A binder for the HicB family antitoxin of Vagococcus, from a type II toxin-antitoxin system, faces a surface of mixed chemistry. Helices at the site carry valine, methionine and tyrosine side chains, with acidic residues among them and on the neighboring strands and loops. The problem is to cover the nonpolar parts without leaving polar groups buried and unpaired.

Target sequence: MLKTYLAVIQEGEEGGYTVYFPDVENAYTEGDTIEETMANAQEVLGVMLAYRIEAKEPFPTQSSMVAIHDSLKPNEFAALIQVDVSQYLRASTVVKKAVTIPDWLIKRAEKEGIDLSGTLVEALKEKLGV

Starting design, a 116-residue nanobody: EVQLVESGGGLVQAGGSLRLFCAASGFSLSNLLVAWLRQAPGKRREWVALIFRGGRTYYADSVKDRFTISRDNAKNTVSLQMNSLKPEDTAIYFCARFARGEGFLWGQGTQVTVSS

Modelled complex:
């Protein structure tokens, strides 16, 4: 689930950067270098959007990029920050694993429209007692 | 088992101080993003303070300069020092840790009540 929001990055007089997201409440961070700042911005955005899902709140509406650009102060610049929110959710990281399944079984499952991944997850949960 | 437990809440007079603790069991809080949030009656849950993996901290404007988040790796805890408390700070305070690929883990919360 890819989401993109505009961050406003403010350069400090003594170095370093602060970041806020006009459309994402409480999504603030900072860094000493631009590389650190950009990584922190992505992490805080992902964390705040994942929180919205857990709190059953809608994602914030994205403002016009032109409107945000027009409101920038002299020592600010804007950056588009993209995150995959699914990586920030409990059990959000999925992996692809190759499995060996008898040919007749896989063909029958596909003919019947069985969700292979969903079925495997349910079976694993049962075996693990979760 | 993996859990977070908050402690240190209670009743305090306005202008007073409290220190909250978030203790982890079953995993280390070292190098994890940890946050304090709060929820007052009838309000949505509000972010209060964050401590990032590298130790940087962030505070909501409403608590800036009054609250301090810190990490104690030896005790496997994160704490929230709350000074100059106001009645509007009354809430249930939750700690949470975030781990990429695992999402959030929440504590049960600790009540803070600030009387005028």
């Amino acid at each position: 689930m890819l989401k993109t929001y505009l961050a406003v990055i403010q350069e400090g007089e003594e170095g370093g950067y602060t970041v806020y997201f006009p459309d994402v409440e409480n999504a603030y961070t900072e860094g000493d270098t631009i590389e650190e700042t950009m990584a922190n911005a992505q992490e805080v955005l992902g964390v705040m959007l994942a929180y919205r899902i857990e709190a059953k709140e809608p994602f914030p509406t994205q403002s016009s990029m032109v409107a945000i650009h027009d409101s920038l102060k002299p020592n600010e610049f804007a950056a588009l920050i993209q995150v995959d929110v699914s990586q920030y959710l409990r059990a959000s990281t999925v992996v692809k694993k190759a499995v060996t399944i008898p040919d007749w079984l896989i063909k029958r499952a596909e003919k019947e429209g069985i969700d292979l991944s969903g079925t495997l997850v349910e079976a694993l949960k049962e075996k693990l007692g979760v | 088992e993996v859990q977070l437990v908050e402690s240190g809440g209670g009743l305090v007079q306005a202008g007073g101080s409290l220190r909250l603790f978030c203790a982890a069991s079953g995993f280390s809080l070292s190098n994890l993003l940890v946050a304090w949030l709060r929820q007052a009656p009838g309000k949505r849950r509000e972010w209060v303070a964050l401590i990032f993996r590298g130790g940087r901290t962030y505070y909501a404007d409403s608590v800036k300069d009054r609250f301090t988040i810190s990490r104690d790796n030896a005790k496997n805890t994160v704490s929230l020092q709350m000074n100059s408390l106001k009645p509007e700070d009354t809430a249930i305070y939750f700690c949470a840790r975030f781990a990429r690929g695992e999402g959030f883990l929440w504590g049960q919360g600790t009540q803070v009540t600030v009387s005028s």

All complexes here are computer models, and the binding outcomes drawn from them are predictions, not measurements. Residues are numbered sequentially along each chain, without an antibody numbering scheme. Each step makes its swaps in the binder's best design so far, called the parent.

## Step 1: Phe98 to Gln

Phe98, in the binder's CDR3 loop, rests against target Val47 and Tyr88. Set against the parent, the Gln variant is predicted to be a weaker binder. It has no reliable pose, so its contacts are unknown. In this parent, a polar amide may be a poor substitute for the ring's nonpolar surface.

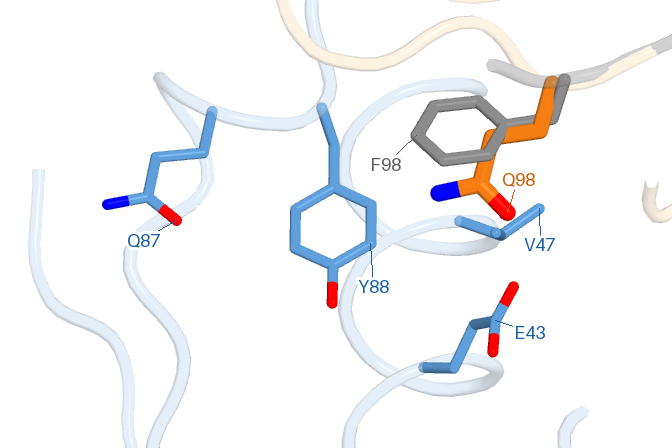
Phe98 to Gln, overlaid on the parent's pose near target Val47 and Tyr88, with the old side chain gray, the new one orange and target residues blue. Each close-up shows one of several predicted models, with close polar atoms joined by dashes; only those that persist from model to model count as bonds in the text.

## Step 2: Phe98 to Tyr and Phe104 to Glu

Both rings, in CDR3, touch target Val47; Phe98 also meets Tyr88, and Phe104 meets Ala50, Tyr51 and Glu54. After the two swaps, the binder is expected to bind more loosely. The model settles on no clear pose. Both swaps add polarity over a largely nonpolar patch, but this step cannot apportion the loss.

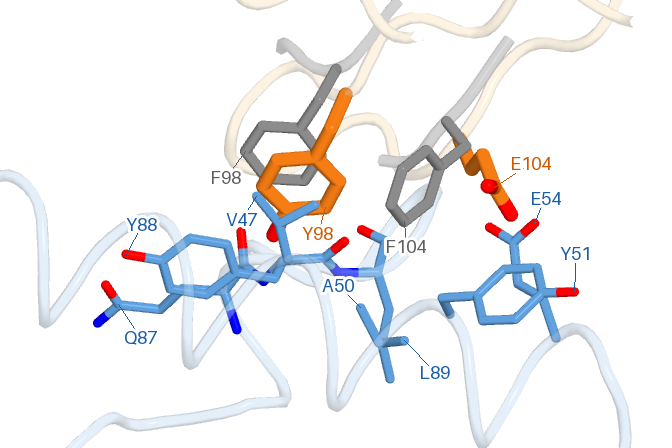
Phe98 to Tyr and Phe104 to Glu, overlaid on the parent's pose near target Val47, Tyr51, Glu54 and Tyr88.

## Step 3: Gly103 to Asn

Gly103, in CDR3, only grazes target Tyr88, Leu89 and Arg90. Giving it an Asn side chain hurts predicted binding. No dependable pose emerges. Glycine takes little room and allows unusual backbone angles, and the loop may need either property.

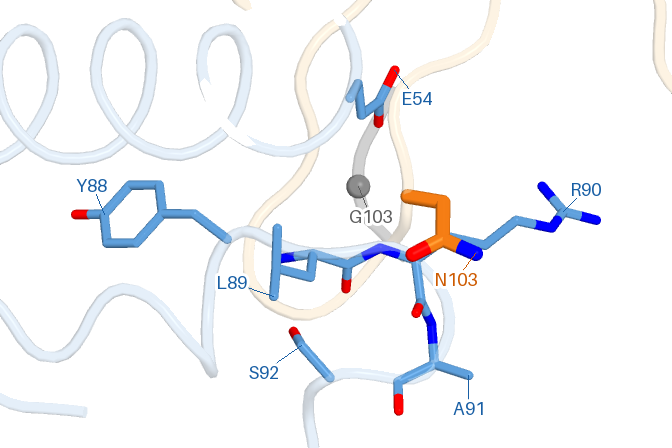
Gly103 to Asn, overlaid on the parent's pose near target Tyr88, Leu89 and Arg90.

## Step 4: Arg100 to Phe

Arg100, in CDR3, hydrogen-bonds to target Gln87 and leans on Tyr88. The Phe variant is predicted to associate about as readily as the parent, which is retained. The ring lies against both target residues without the hydrogen bond, suggesting that neither that bond nor the charge is essential.

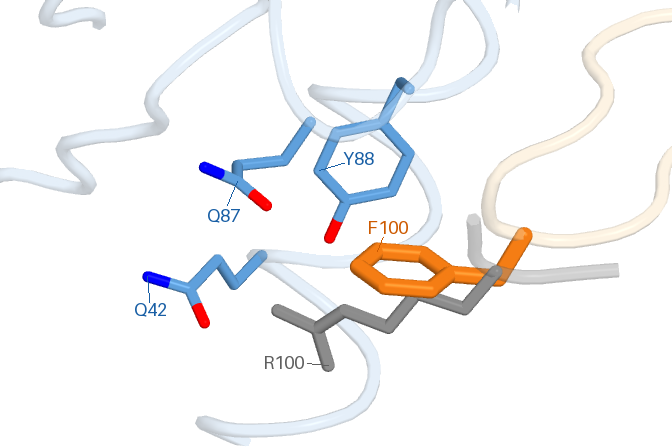
Arg100 to Phe, beside target Gln87 and Tyr88.

## Step 5: Phe104 to Glu

Phe104, which covers target Val47, Ala50, Tyr51 and Glu54, now changes alone. In the computation, the swap looks like a downgrade. The pose is uncertain, but a carboxylate would plausibly be unwelcome on nonpolar surface next to target Glu54. This swap could account for the loss in step 2, leaving the effect of Tyr98 unresolved.

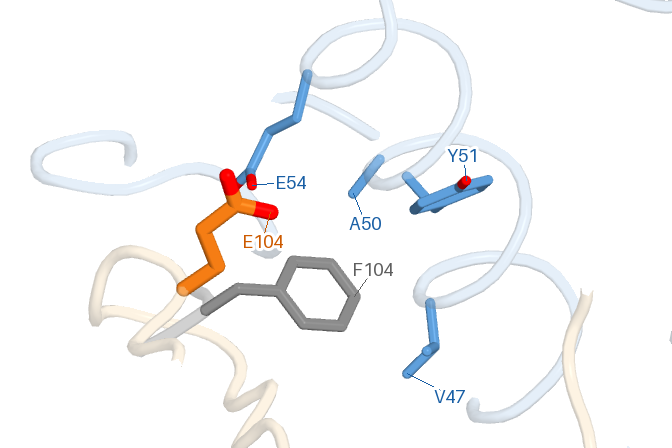
Phe104 to Glu, overlaid on the parent's pose near target Val47, Ala50, Tyr51 and Glu54.

## Step 6: Tyr58 to Phe

Tyr58, in CDR2, sits against target Tyr28. The Phe variant is modeled as an equivalent binder, and the parent stays. The new ring keeps the same contact, so the hydroxyl appears to contribute little.

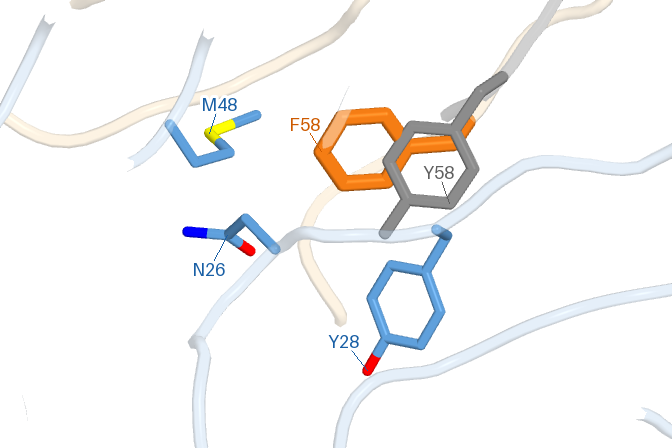
Tyr58 to Phe, beside target Asn26, Tyr28 and Met48.

## Step 7: Arg100 to Ile

The parent still has Arg100, bonded to target Gln87 and resting on Tyr88. With Ile there, the binder is expected to bind more tightly, and this variant becomes the parent. Ile100 only brushes Gln87, so contacts do not explain the gain. A compact aliphatic side chain may suit the loop better than a long or aromatic one.

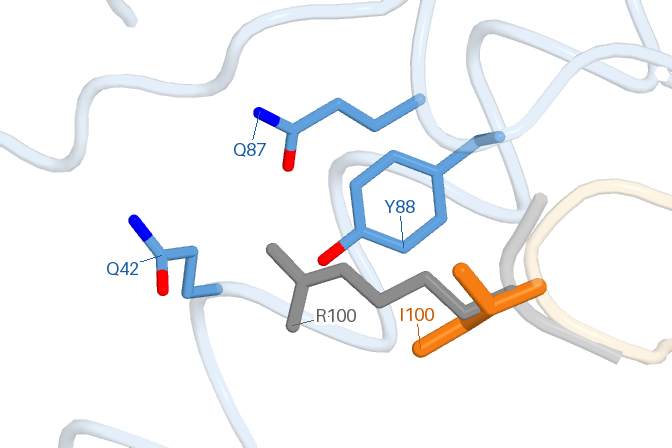
Arg100 to Ile, beside target Gln87 and Tyr88.

## Step 8: Gly101 to Ile

In the new parent, Gly101 of CDR3 forms backbone-to-backbone hydrogen bonds with target Gln87 and Ala91. Placing Ile here hurts predicted binding badly. The variant cannot be placed with confidence. Main chains must approach closely to pair, and a branched side chain probably obstructs them.

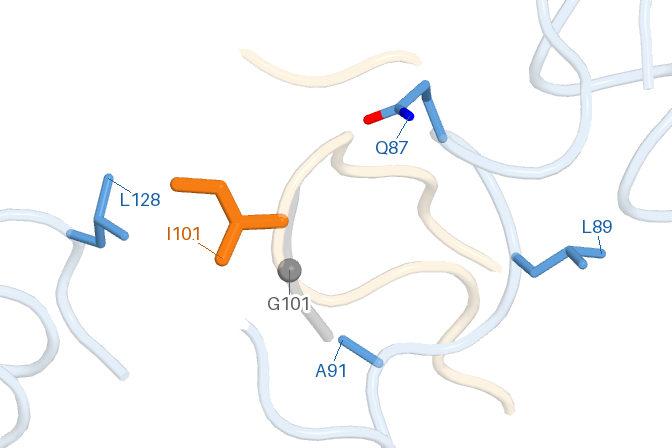
Gly101 to Ile, near target Gln87, Leu89 and Ala91.

## Step 9: Gly103 to Tyr

Gly103 now makes glancing contact with target Glu54, Tyr88, Leu89 and Arg90. The Tyr variant is predicted to associate far less readily than the parent. It has no trustworthy pose. Together with the Asn result, this suggests that light contact at a glycine need not mean spare room.

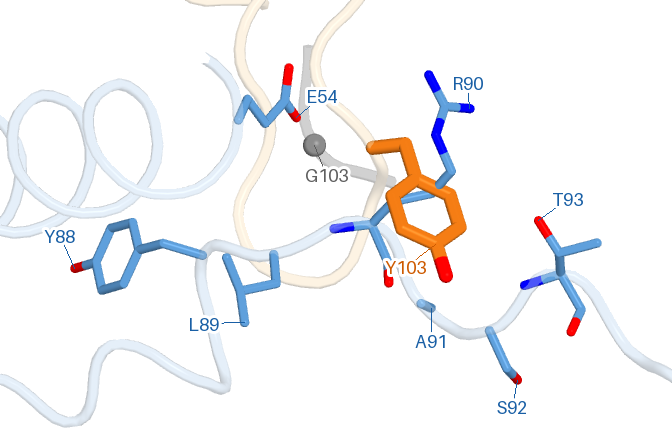
Gly103 to Tyr, overlaid on the parent's pose near target Glu54, Tyr88, Leu89 and Arg90.

## Step 10: Phe104 to Tyr

Phe104 still covers target Val47, Ala50, Tyr51 and Glu54, and in this parent it makes backbone hydrogen bonds to Glu54 and Arg90. Computed with Tyr in its place, the design looks like a large downgrade. The pose is again unresolved. Since both Glu and Tyr fare poorly, the site may be too snug or too nonpolar for an added oxygen.

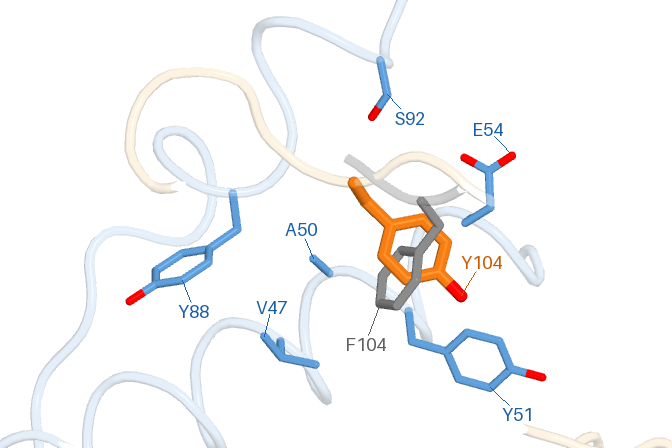
Phe104 to Tyr, near target Val47, Ala50, Tyr51 and Glu54.

## Step 11: Phe52 to Gln and Tyr58 to Thr

In CDR2, Phe52 rests on target Thr29 and Tyr58 on target Tyr28. Set against the parent, the double variant is predicted to be a much stronger binder, and it becomes the new parent.

Gln52 hydrogen-bonds to target Thr29, Glu43 and the backbone of Asn40, and also packs against Asn40. Thr58 only skims target Tyr28 and Thr29. Elsewhere, binder Arg53, Phe98 and Trp106 gain contact with target Glu43, Ala50 and Glu54, respectively, while binder Arg44 loses its salt bridge to Glu25. An amide can satisfy polar groups that a phenyl ring merely covers, and the smaller Thr may let the loop settle. Neither swap is tested alone, so the credit belongs to the pair.

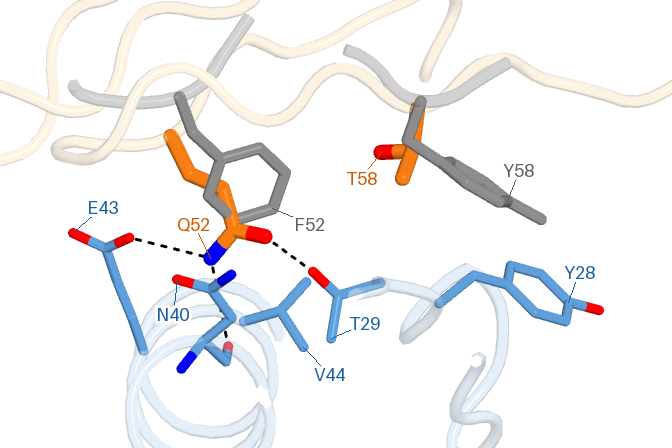
Phe52 to Gln and Tyr58 to Thr, beside target Tyr28, Thr29, Asn40 and Glu43.

## Step 12: Gly101 to Arg and Gly103 to Pro

These glycines now pair through their backbones with target Gln87 and Tyr88, respectively. After both swaps, the binder is expected to bind far more loosely. No convincing pose is found. Arg adds bulk, while Pro restricts the backbone and removes its amide hydrogen; either could disrupt the pairing.

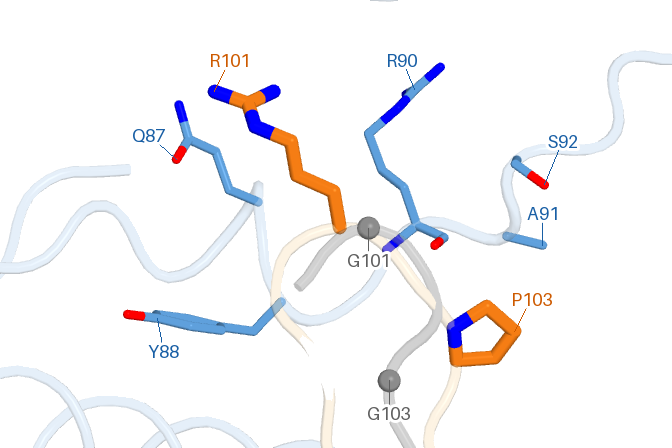
Gly101 to Arg and Gly103 to Pro, overlaid on the parent's pose near target Gln87, Tyr88 and Arg90.

## Step 13: Arg53 to Lys and Glu102 to Asp

Arg53, in CDR2, meets target Glu43 through packing, a salt bridge and a backbone hydrogen bond. Glu102, in CDR3, lightly touches target Tyr88 and Arg90. Together the swaps leave predicted binding about the same, and neither is kept. Lys53 retains only the backbone bond, and Asp102 grazes target Leu89, Arg90 and Ala91. Both swaps conserve charge, which may be why they are tolerated.

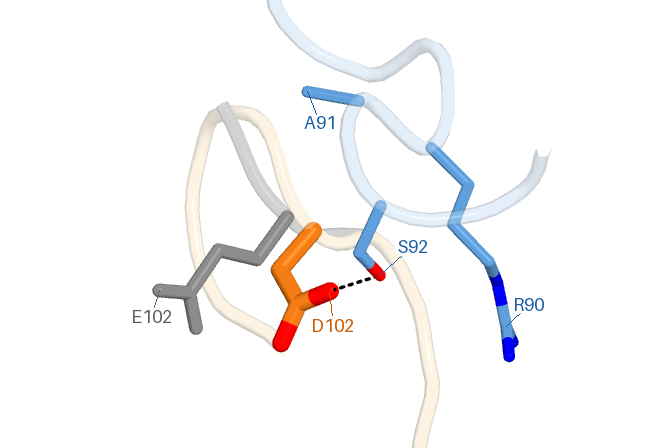
Glu102 to Asp, near target Arg90, Ala91 and Ser92.

## Step 14: Ile100 to Leu

In the current parent, Ile100 lies against target Tyr88. The Leu variant is predicted to associate about as readily, so Ile stays. Leu100 touches both Gln87 and Tyr88 of the target. The exact branching of this aliphatic side chain seems to matter little.

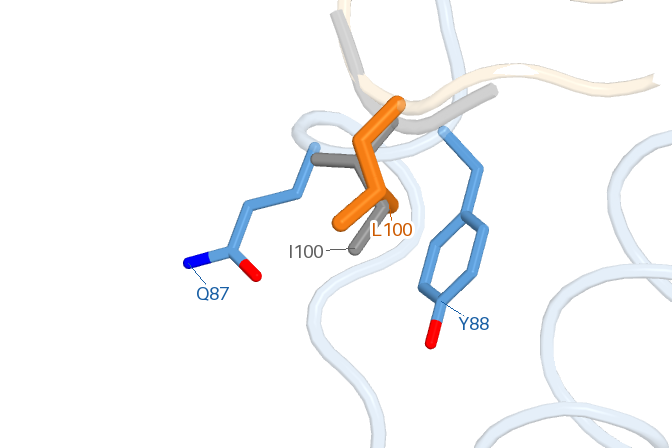
Ile100 to Leu, beside target Gln87 and Tyr88.

## Step 15: Arg56 to Leu

Arg56, in CDR2, lies over target Glu30 and Gly31 and forms salt bridges with Glu30, Asp32 and Glu36. In the model, the swap to Leu looks like a downgrade. Leu56 packs against target Thr29 and Glu30, and binder Phe104 gains a backbone hydrogen bond to Arg90, but the salt bridges from position 56 are gone. The acidic cluster probably needs a positive partner.

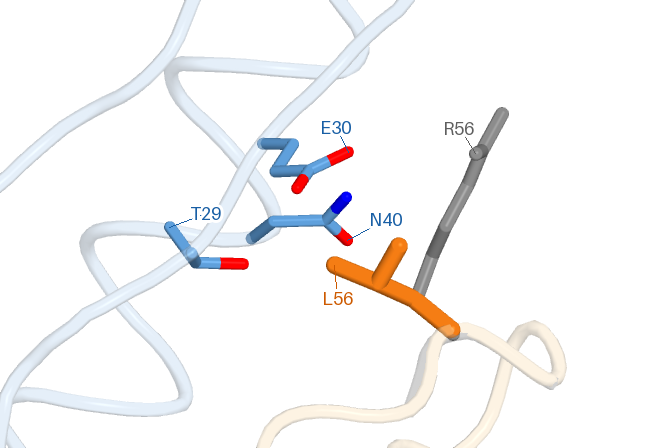
Arg56 to Leu, with the parent overlaid on the new pose, near target Thr29, Glu30 and Asn40.

## Step 16: Phe98 to Gln

The swap from step 1 returns in a parent carrying Gln52, Thr58 and Ile100, where Phe98 touches target Val47, Ala50 and Tyr88. Set against this parent, the Gln variant is predicted to be a stronger binder, and it is carried forward.

Gln98 keeps contact with Val47 and Tyr88 and adds a hydrogen bond to the Tyr88 backbone. Binder Tyr59 and Ala60 also gain backbone hydrogen bonds to target Tyr28. The intervening swaps may have positioned the binder so that the amide finds a partner it previously lacked. A swap rejected in one parent can therefore merit another test in a later one.

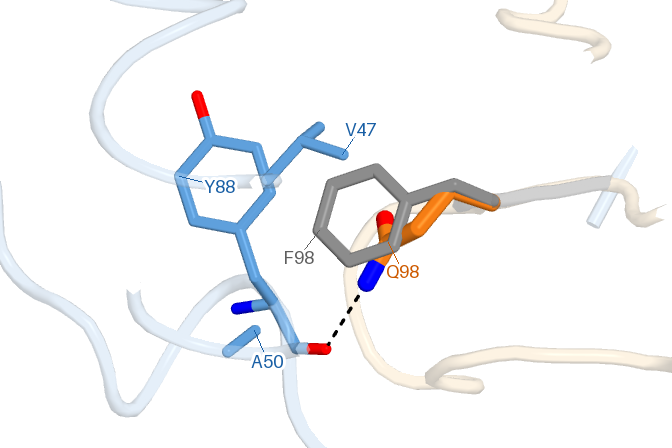
Phe98 to Gln, with the parent overlaid on the new pose, beside target Val47, Ala50 and Tyr88.

## Step 17: Ser28 to Thr

Binder Ser28, in CDR1, has no steady contact with the target. After the swap to Thr, the binder is expected to bind much as before, and the parent is retained. Thr28 likewise makes no lasting contact, so its extra methyl group probably has nothing to act on.

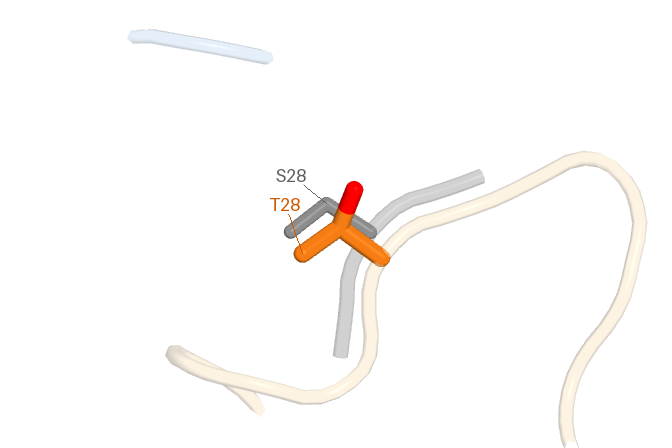
Ser28 to Thr, with no target residue close enough to be drawn.

## What the predictions favor

The best design is that of step 16, with Gln52, Thr58, Gln98 and Ile100. Its modeled interface is confident, and it is predicted to bind far better than the starting design.

Final design: EVQLVESGGGLVQAGGSLRLFCAASGFSLSNLLVAWLRQAPGKRREWVALIQRGGRTTYADSVKDRFTISRDNAKNTVSLQMNSLKPEDTAIYFCARQAIGEGFLWGQGTQVTVSS

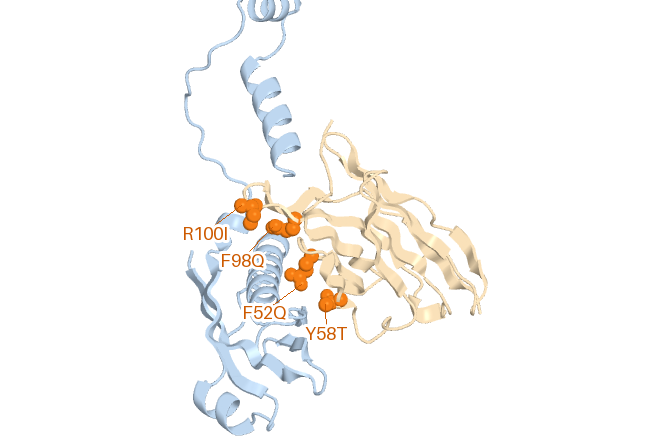
The whole final complex, with the target pale blue, the binder pale orange and side chains that differ from the start as orange spheres.

The predictions favor nonpolar cover for target Val47, Met48, Ala50 and Tyr51. Binder Phe104 is central to this and tolerates neither Glu nor Tyr. Leu33, Leu37, Trp47 and Trp106 complete the cover, although they are untested.

Around that core, the models favor matched polar groups: a positive side chain at binder position 56 for target Asp32 and Glu36, and Gln52, accompanied by Thr58, for target Thr29, Asn40 and Glu43. Gln98 reaches the backbone of target Tyr88, but is favored only in the later parent. Position 100 does best with a compact aliphatic residue, Ile or Leu.

In CDR3, the predictions favor keeping glycine at 101 and 103, where the loop runs close to the target's main chain from Gln87 to Ala91. The changes to avoid are side chains at those glycines, added polarity at 104 and loss of the charge at 56.